# Shaping a minibinder against a mycobacterial cupin

The target was a Cupin 2 conserved barrel domain-containing protein from Mycobacterium.

Target sequence: MHFQPDDIPSLTPDHGSGGMRSIRAGATNMEIGYSWCRTPVDTGPFYKGLPDDTCPCDHYGYVKSGSFRVIYTDGSQELIEDGSVYFIPKGHHFIYDEACELIEFNPHDQLQQLMQHFNVELAKVAEEGDVDSYKPKR

Starting minibinder: GFFFFFFSNPPFSEEEVLEIIDEMIDLAEDNGNFLVMVIDNYISVLYTDSDGDSYQVVFTKHEDGDDSYVTAKKKKNKKN

Backbone model:
């Protein structure tokens, strides 16, 4: 099987500052992904509540364009530049200082663990938060 | 700027997501950035107001048979 990035099922709208496309490679424990951002972003806040407040997913990838920094649990950093092939073990978050495109291969079970965590955290706010006034303007 | 994550096939339409973002942009005035996450029937927006206080707002899509509606819940985050 093979994909152009735009043919991978979208997990995000095509407009906005960044996103991710991902598909499971058959019945394997691997997902084939494309991640992108257009503006600087620190992904650290997404991982609050996970072990060490870091991503639990290993990443195997290739920088199609741009660059990003990896911040590891011990505070060490790595700059991964355009054209690099990389392996990033769990226990990290990414910081994008410029526009960036990544081709990533992620373990399916580890990615599902991350998605389940996000669902649980959002459900807690939906249950325990204060009622807010939402008014569609359009 | 702002950042989108969709992590599954949500019941929100693109138009509903954009309306929510437009409202959050108004709340985030001169403070710039907010983060948006869309997972299943939730939209989460993290933003900082003009006083420097940070919030998480979670919008929930409810479906009851053929009817649907959205509610919002808000939580104030501790300052770093």

Every structure and binding outcome here is a prediction from a modelled interface, not a measurement.

## 1. F4K/A72R

Consider F4K/A72R, which worsened predicted binding. On the binder's last strand, Arg72 traded a backbone hydrogen bond with the target's Asp132 for a salt bridge, and packed against target Tyr134. On the first strand, however, Lys4 gave up phenylalanine's contact with target Pro13. The pose shifted and neighbouring contacts fell away, perhaps costing more than the salt bridge repaid.

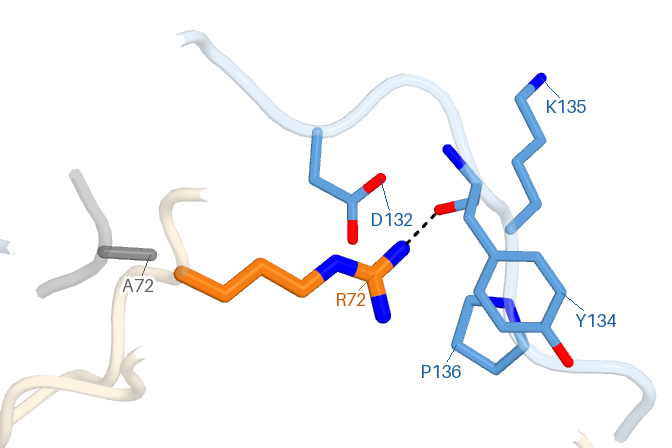
A72R near target Asp132 and Tyr134, with the old side chain gray, the new one orange and target residues blue. These views use one predicted model apiece and draw its polar contacts as dashes; the text follows the consensus of the predictions, so the two can differ.

## 2. F2S/F3N/F6L

With F2S/F3N/F6L, predicted binding stayed about the same, so we kept the starting sequence as the working design. The binder's Phe2 had touched target Gly16 and Ser17, and its Phe3 had covered Gly18, Cys37 and Val41; their small polar replacements held nothing steadily. Binder Leu6 only grazed the target's Leu11–Pro13 loop. The pose moved, which may explain how such losses were tolerated.

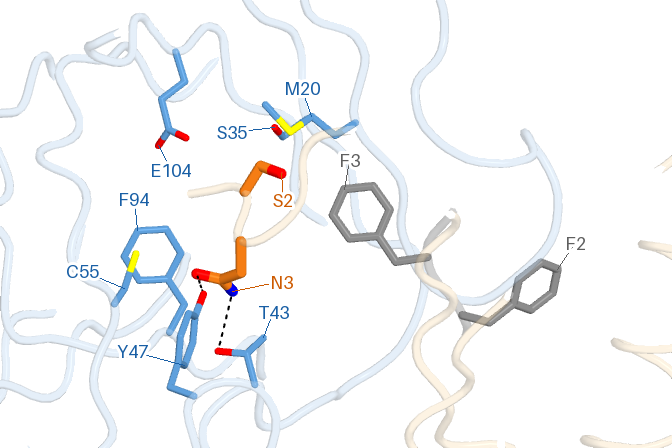
F3N and F2S near target Met20, Thr43 and Tyr47, with the old binder laid onto the new pose.

## 3. F4Y/F59L/K73Y

Next came F4Y/F59L/K73Y, and predicted binding deteriorated sharply, leaving no reliable pose. The binder's Phe4 had rested on target Pro13, and its Phe59 on Tyr134. Binder Lys73 had lain along target Ala126, Gly129 and Val131, hydrogen-bonding to the Ala126 backbone. A rigid ring may be a poor substitute for that flexible chain, though any of these mutations could be responsible.

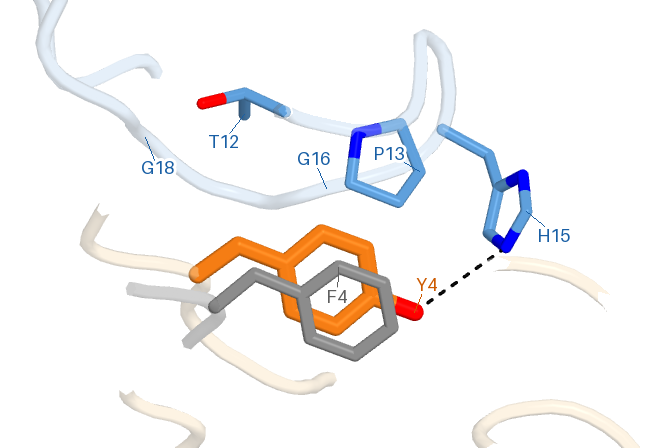
F4Y beside target Thr12, Pro13 and Gly16.

## 4. E19Y/A72R

Take E19Y/A72R, which lowered predicted binding and left the pose uncertain. Glu19, on the binder's helix, had only brushed target Tyr134 and Pro136, while binder Ala72 had paired with Asp132 through its backbone. Arg72 had now appeared in two weaker mutants, hinting that a long charged chain was unwelcome there.

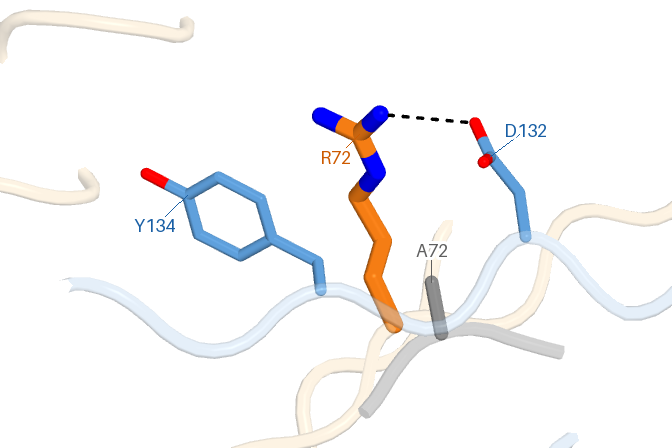
A72R beside target Asp132 and Tyr134.

## 5. M37R/Y42W

Owing to M37R/Y42W, the modelled complex weakened greatly and could not be placed with confidence. The binder's Met37 had packed against target Phe46 and Phe118, and its Tyr42 against the helix bearing Leu122, Ala123 and Ala126. Arginine probably brought charge into a greasy patch, and tryptophan may have fitted that helix poorly.

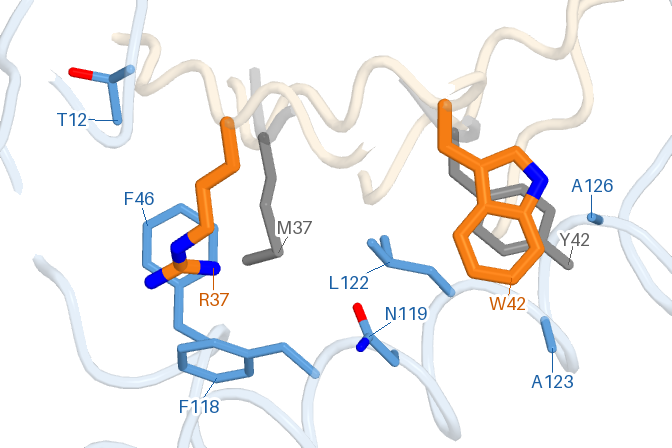
Y42W and M37R with target Phe46, Phe118, Leu122 and Ala126.

## 6. F7I/D40T/K73E

For F7I/D40T/K73E, predicted binding fell far below the working design's, with no dependable pose. The binder's Phe7 had covered target Met115 and Phe118, and its Asp40 had hydrogen-bonded to Asn119. At binder position 73, glutamate could not donate lysine's hydrogen bond, and it may also have been repelled by the target's nearby acidic residues.

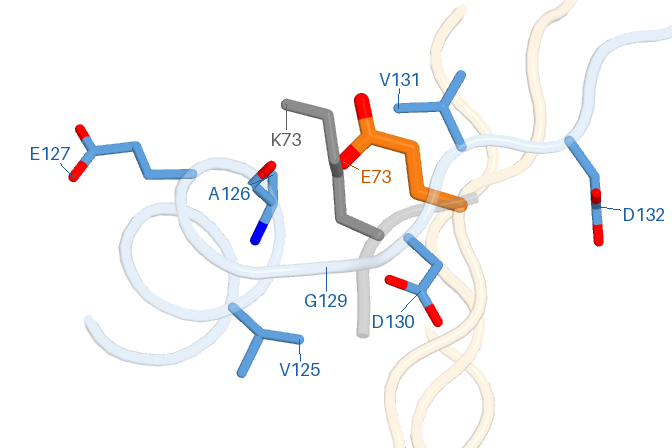
K73E beside target Ala126, Glu127, Asp130 and Asp132.

## 7. F3A/M37Q/K73L

Now consider F3A/M37Q/K73L, which greatly worsened predicted binding and gave no trustworthy pose. Losing the binder's Phe3 had been tolerated earlier, so suspicion fell on the other mutations. Gln37 put a polar amide where methionine had met the target's aromatic rings, and Leu73 lacked the amine to reach the backbone of target Ala126.

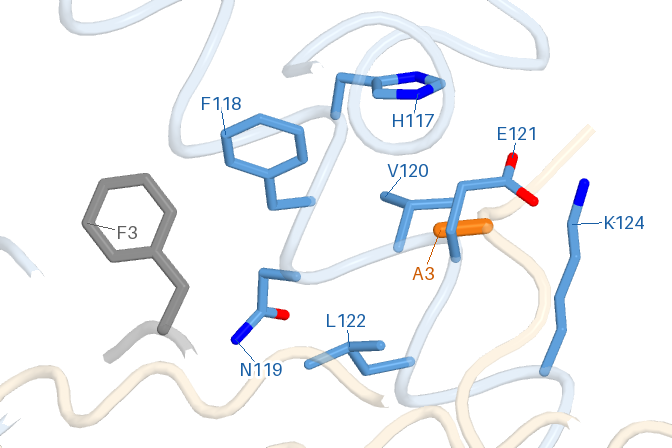
F3A with target Phe118, Glu121 and Leu122, the mutant laid onto the earlier design's pose.

## 8. E14D/D22M/V58M

With E14D/D22M/V58M, the modelled complex became much weaker and its arrangement unclear. On the binder's helix, Glu14 had scarcely reached target His15, and Asp22 had no lasting partner. Binder Val58, though, had sat against target Leu122 and Val125. A longer, unbranched methionine might have crowded that spot or destabilized its own strand.

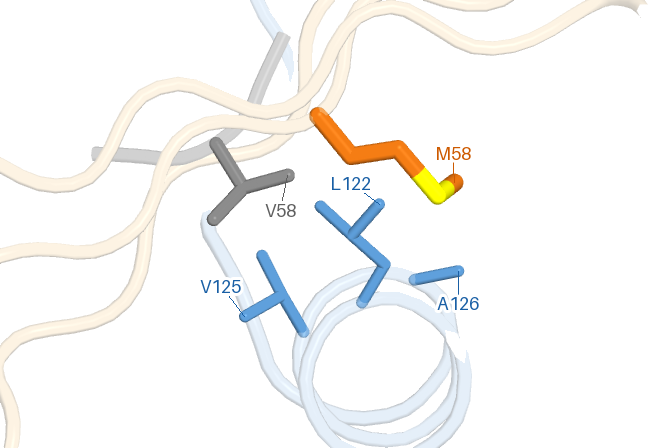
V58M facing target Leu122, Val125 and Ala126.

## 9. I20Y/E23D

Turning to I20Y/E23D, predicted binding persisted essentially unchanged. The binder's Ile20 had packed on target Tyr134; Tyr20 instead made a backbone hydrogen bond with it and leaned on Pro136. Binder Asp23 settled against Tyr134, which glutamate had barely reached. This apparently amounted to an even exchange, and we kept neither mutation.

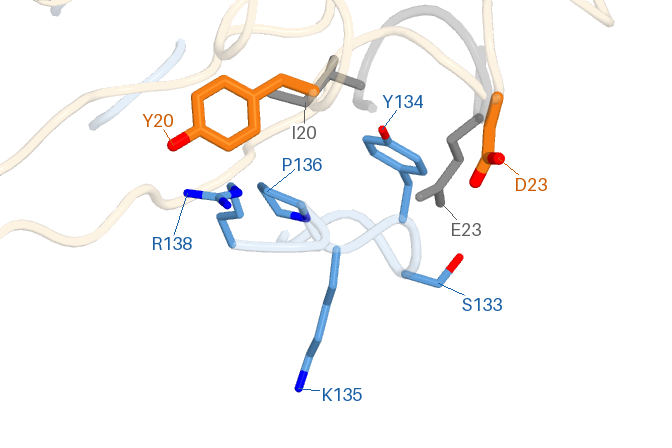
E23D and I20Y near target Tyr134 and Pro136.

## 10. F3L/F7L/K74R

Take F3L/F7L/K74R, which left predicted binding roughly where it was and was not adopted. Binder Leu3 gave up phenylalanine's contacts and merely skimmed target Met20 and Phe46, while binder Leu7 kept Met115 but lost Phe118. Binder Arg74 stopped packing on target Asp132 but preserved the backbone bond to Asp130. Neither ring seemed indispensable.

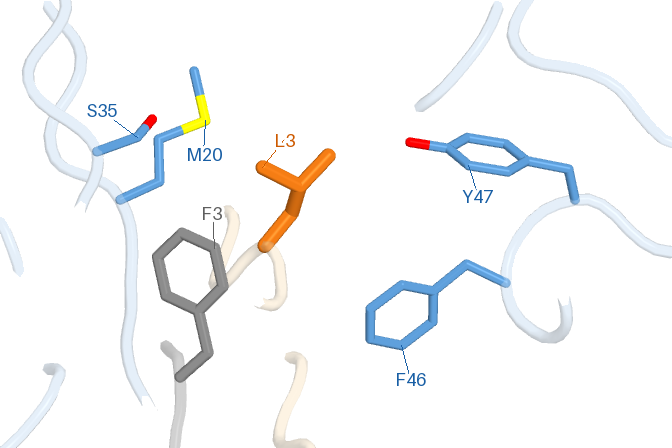
F3L near target Met20, Phe46 and Tyr47, with the old binder laid onto the new pose.

## 11. G1K/I25E/V38I

Owing to G1K/I25E/V38I, the modelled complex strengthened, and this mutant became the working design. The contacts did not explain why. Binder Lys1 only grazed target Ser17 and Thr39, and binder positions 25 and 38 had no steady partner before or after. The binder's Phe2 even lost its hydrogen bond to target Ser17, and its Phe5 slipped off Phe46.

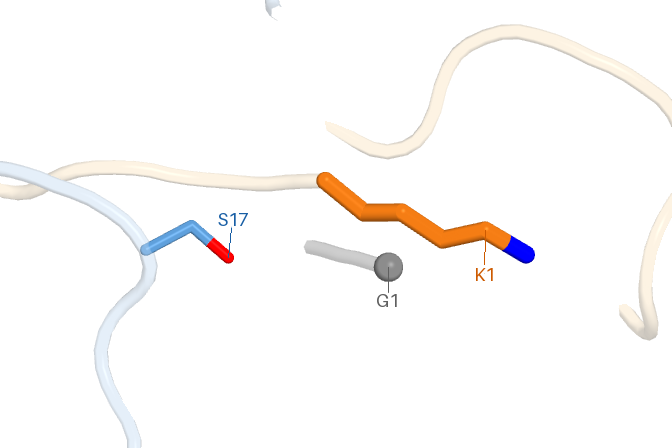
G1K beside target Ser17.

## 12. F4K/I20F/S44V

For F4K/I20F/S44V, predicted binding dropped steeply, and no convincing pose emerged. The binder's Phe4, Ile20 and Ser44 had touched target Pro13, Tyr134 and Leu122, respectively. An aromatic residue had already been tolerated at binder position 20, so the likelier causes were the lost ring at 4 or the added bulk at 44.

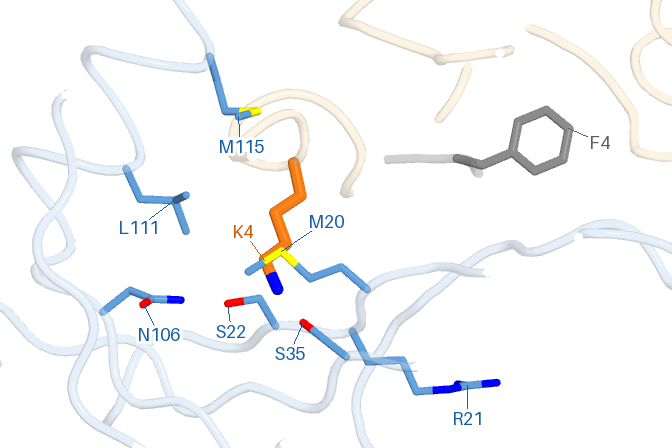
F4K near target Met20, Leu111 and Met115, the mutant laid onto the earlier design's pose.

## 13. L35M/I39A

Consider L35M/I39A, which made predicted binding much worse and left the docking unresolved. Both sites lay on the binder's second strand, where Leu35 had packed on target Pro45 and Phe46, and Ile39 on Phe118. Methionine stayed greasy but changed the shape, while alanine probably left a gap beside the target's ring.

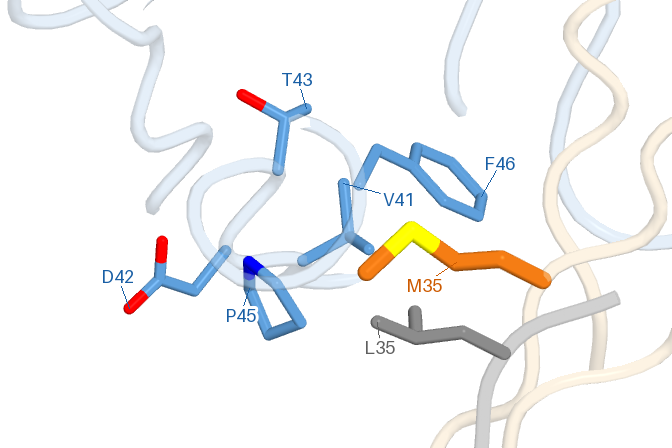
L35M beside target Pro45 and Phe46.

## 14. I39D/Y42L

With I39D/Y42L, the modelled complex weakened severely, again without a credible pose. Aspartate put a charge where the binder's Ile39 had met target Phe118, likely a costly place to shed water. Leucine removed the binder's Tyr42 ring, which had been spanning target Asn119, Leu122 and Ala123.

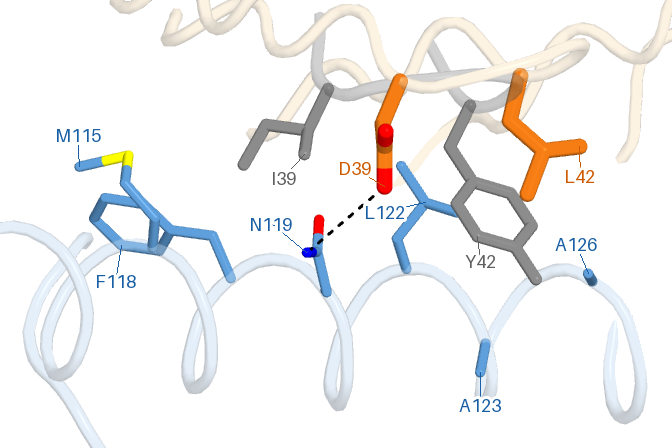
Y42L and I39D facing target Phe118, Asn119 and Leu122.

## 15. I21L/I39V

Next was I21L/I39V; predicted binding improved, and we carried both mutations forward. Binder Leu21 lost isoleucine's faint touch on target Pro13 and His15. Binder Val39 kept target Phe118 and added Asn119 and Leu122, while the first strand regained its hydrogen bond to Ser17. Valine may have let the helix sit closer while retaining the branched, nonpolar surface that alanine and aspartate lacked, although Leu21 could share the credit.

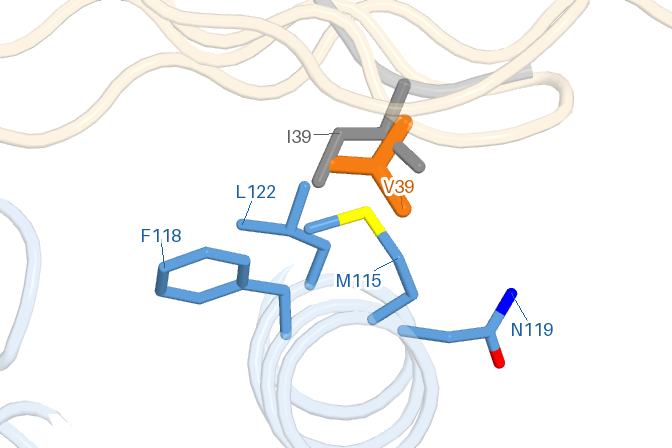
I39V facing target Met115, Phe118, Asn119 and Leu122.

## 16. F5L/L18E/K74A

Take F5L/L18E/K74A, which improved predicted binding and became the working design. Binder Leu5 kept target Phe46 and Phe118 but released Met20 and Tyr47. Binder Glu18 exchanged leucine's packing on target Pro13 and His15 for a hydrogen bond to His15, a natural partner for a carboxylate.

Binder Ala74 preserved the backbone bond to target Asp130 and packed on Ser133 and Tyr134 instead of Asp132. Meanwhile the binder's Phe6 took over target Met115 from Phe7, which moved onto Leu11. The smaller side chains may have allowed this repacking, but no mutation was tested alone.

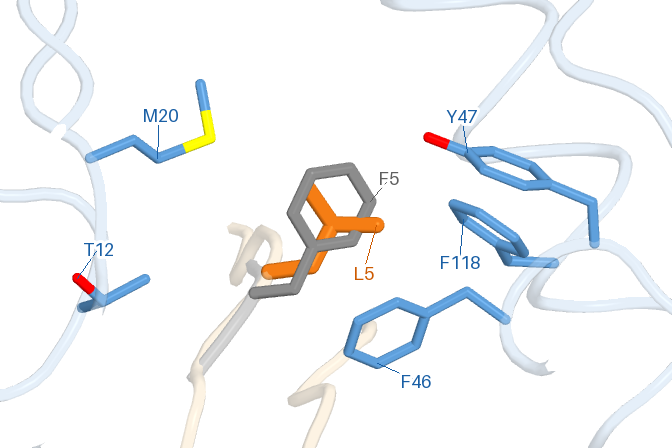
F5L among target Met20, Phe46, Tyr47 and Phe118.

## 17. F4Y/F6L/Y42I

Owing to F4Y/F6L/Y42I, the modelled complex weakened substantially. Binder Tyr4 lost target Pro13, Gly16 and the backbone bond to Gly18. Binder Leu6 left phenylalanine's patch of target Met20, Leu114, Met115 and Phe118 for Ser10 and Leu11. Binder Ile42 held target Leu122 but not Ala123 or Ala126. F6L had been tolerated earlier, perhaps because Phe6 did not yet occupy that patch.

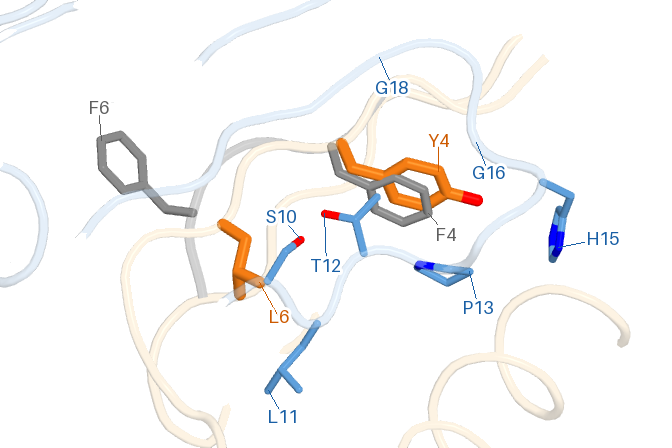
F4Y and F6L beside target Ser10, Leu11, Thr12 and Gly18.

## 18. A28T/V36L

For A28T/V36L, predicted binding deteriorated greatly. Binder position 28 had no stable target contact either way, and position 36 only brushed target Phe46. Elsewhere, the binder's Leu5, Phe7 and Glu18 lost target Phe118, Leu11 and His15, respectively. The larger side chains may have disturbed the binder's own packing, but the local contacts offered no explanation.

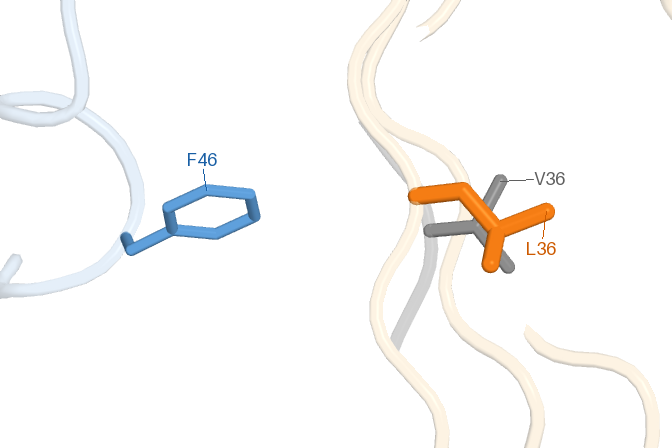
V36L near target Phe46.

## What this target wants

The best design overall was mutant 16, carrying G1K/F5L/L18E/I21L/I25E/V38I/I39V/K74A. Its predicted binding was far better than at the start, and its interface was modelled with confidence.

Final sequence: KFFFLFFSNPPFSEEEVEEILDEMEDLAEDNGNFLVMIVDNYISVLYTDSDGDSYQVVFTKHEDGDDSYVTAKAKKNKKN

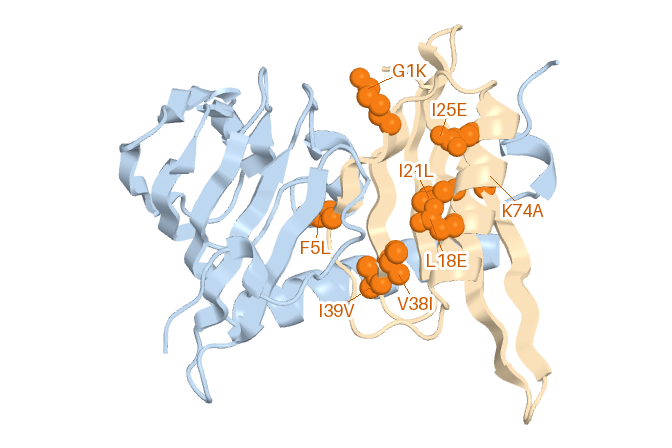
The final complex, with the target pale blue, the binder pale orange and side chains that differ from the start as orange spheres.

The predictions favored a nonpolar centre over the target's Phe46, Met115, Phe118 and Leu122, supplied by binder Leu5, Phe6, Leu35, Met37 and Val39. Along the target's helix they favored binder Tyr42 over Leu122–Ala126, compact Val58 against Val125, and flexible Lys73 beside Ala126.

Around that centre, the favored design used hydrogen bonds. The binder's Phe2 and Phe4 paired through their backbones with target Ser17 and Gly18, and its Ala74 did so with Asp130. The binder's acidic Glu18 and Asp40 met target His15 and Asn119. Binder positions 2, 3 and 7 looked more forgiving, at least in the starting design.

The predictions argued against polar residues at binder position 37, alanine or aspartate at 39, arginine at 72, and the replacements tried for Phe4, Tyr42 and Lys73. Added bulk at binder positions 28 and 36 also fared poorly, despite their remove from the main contacts. Because mutations always came in groups, each of these preferences remains an inference.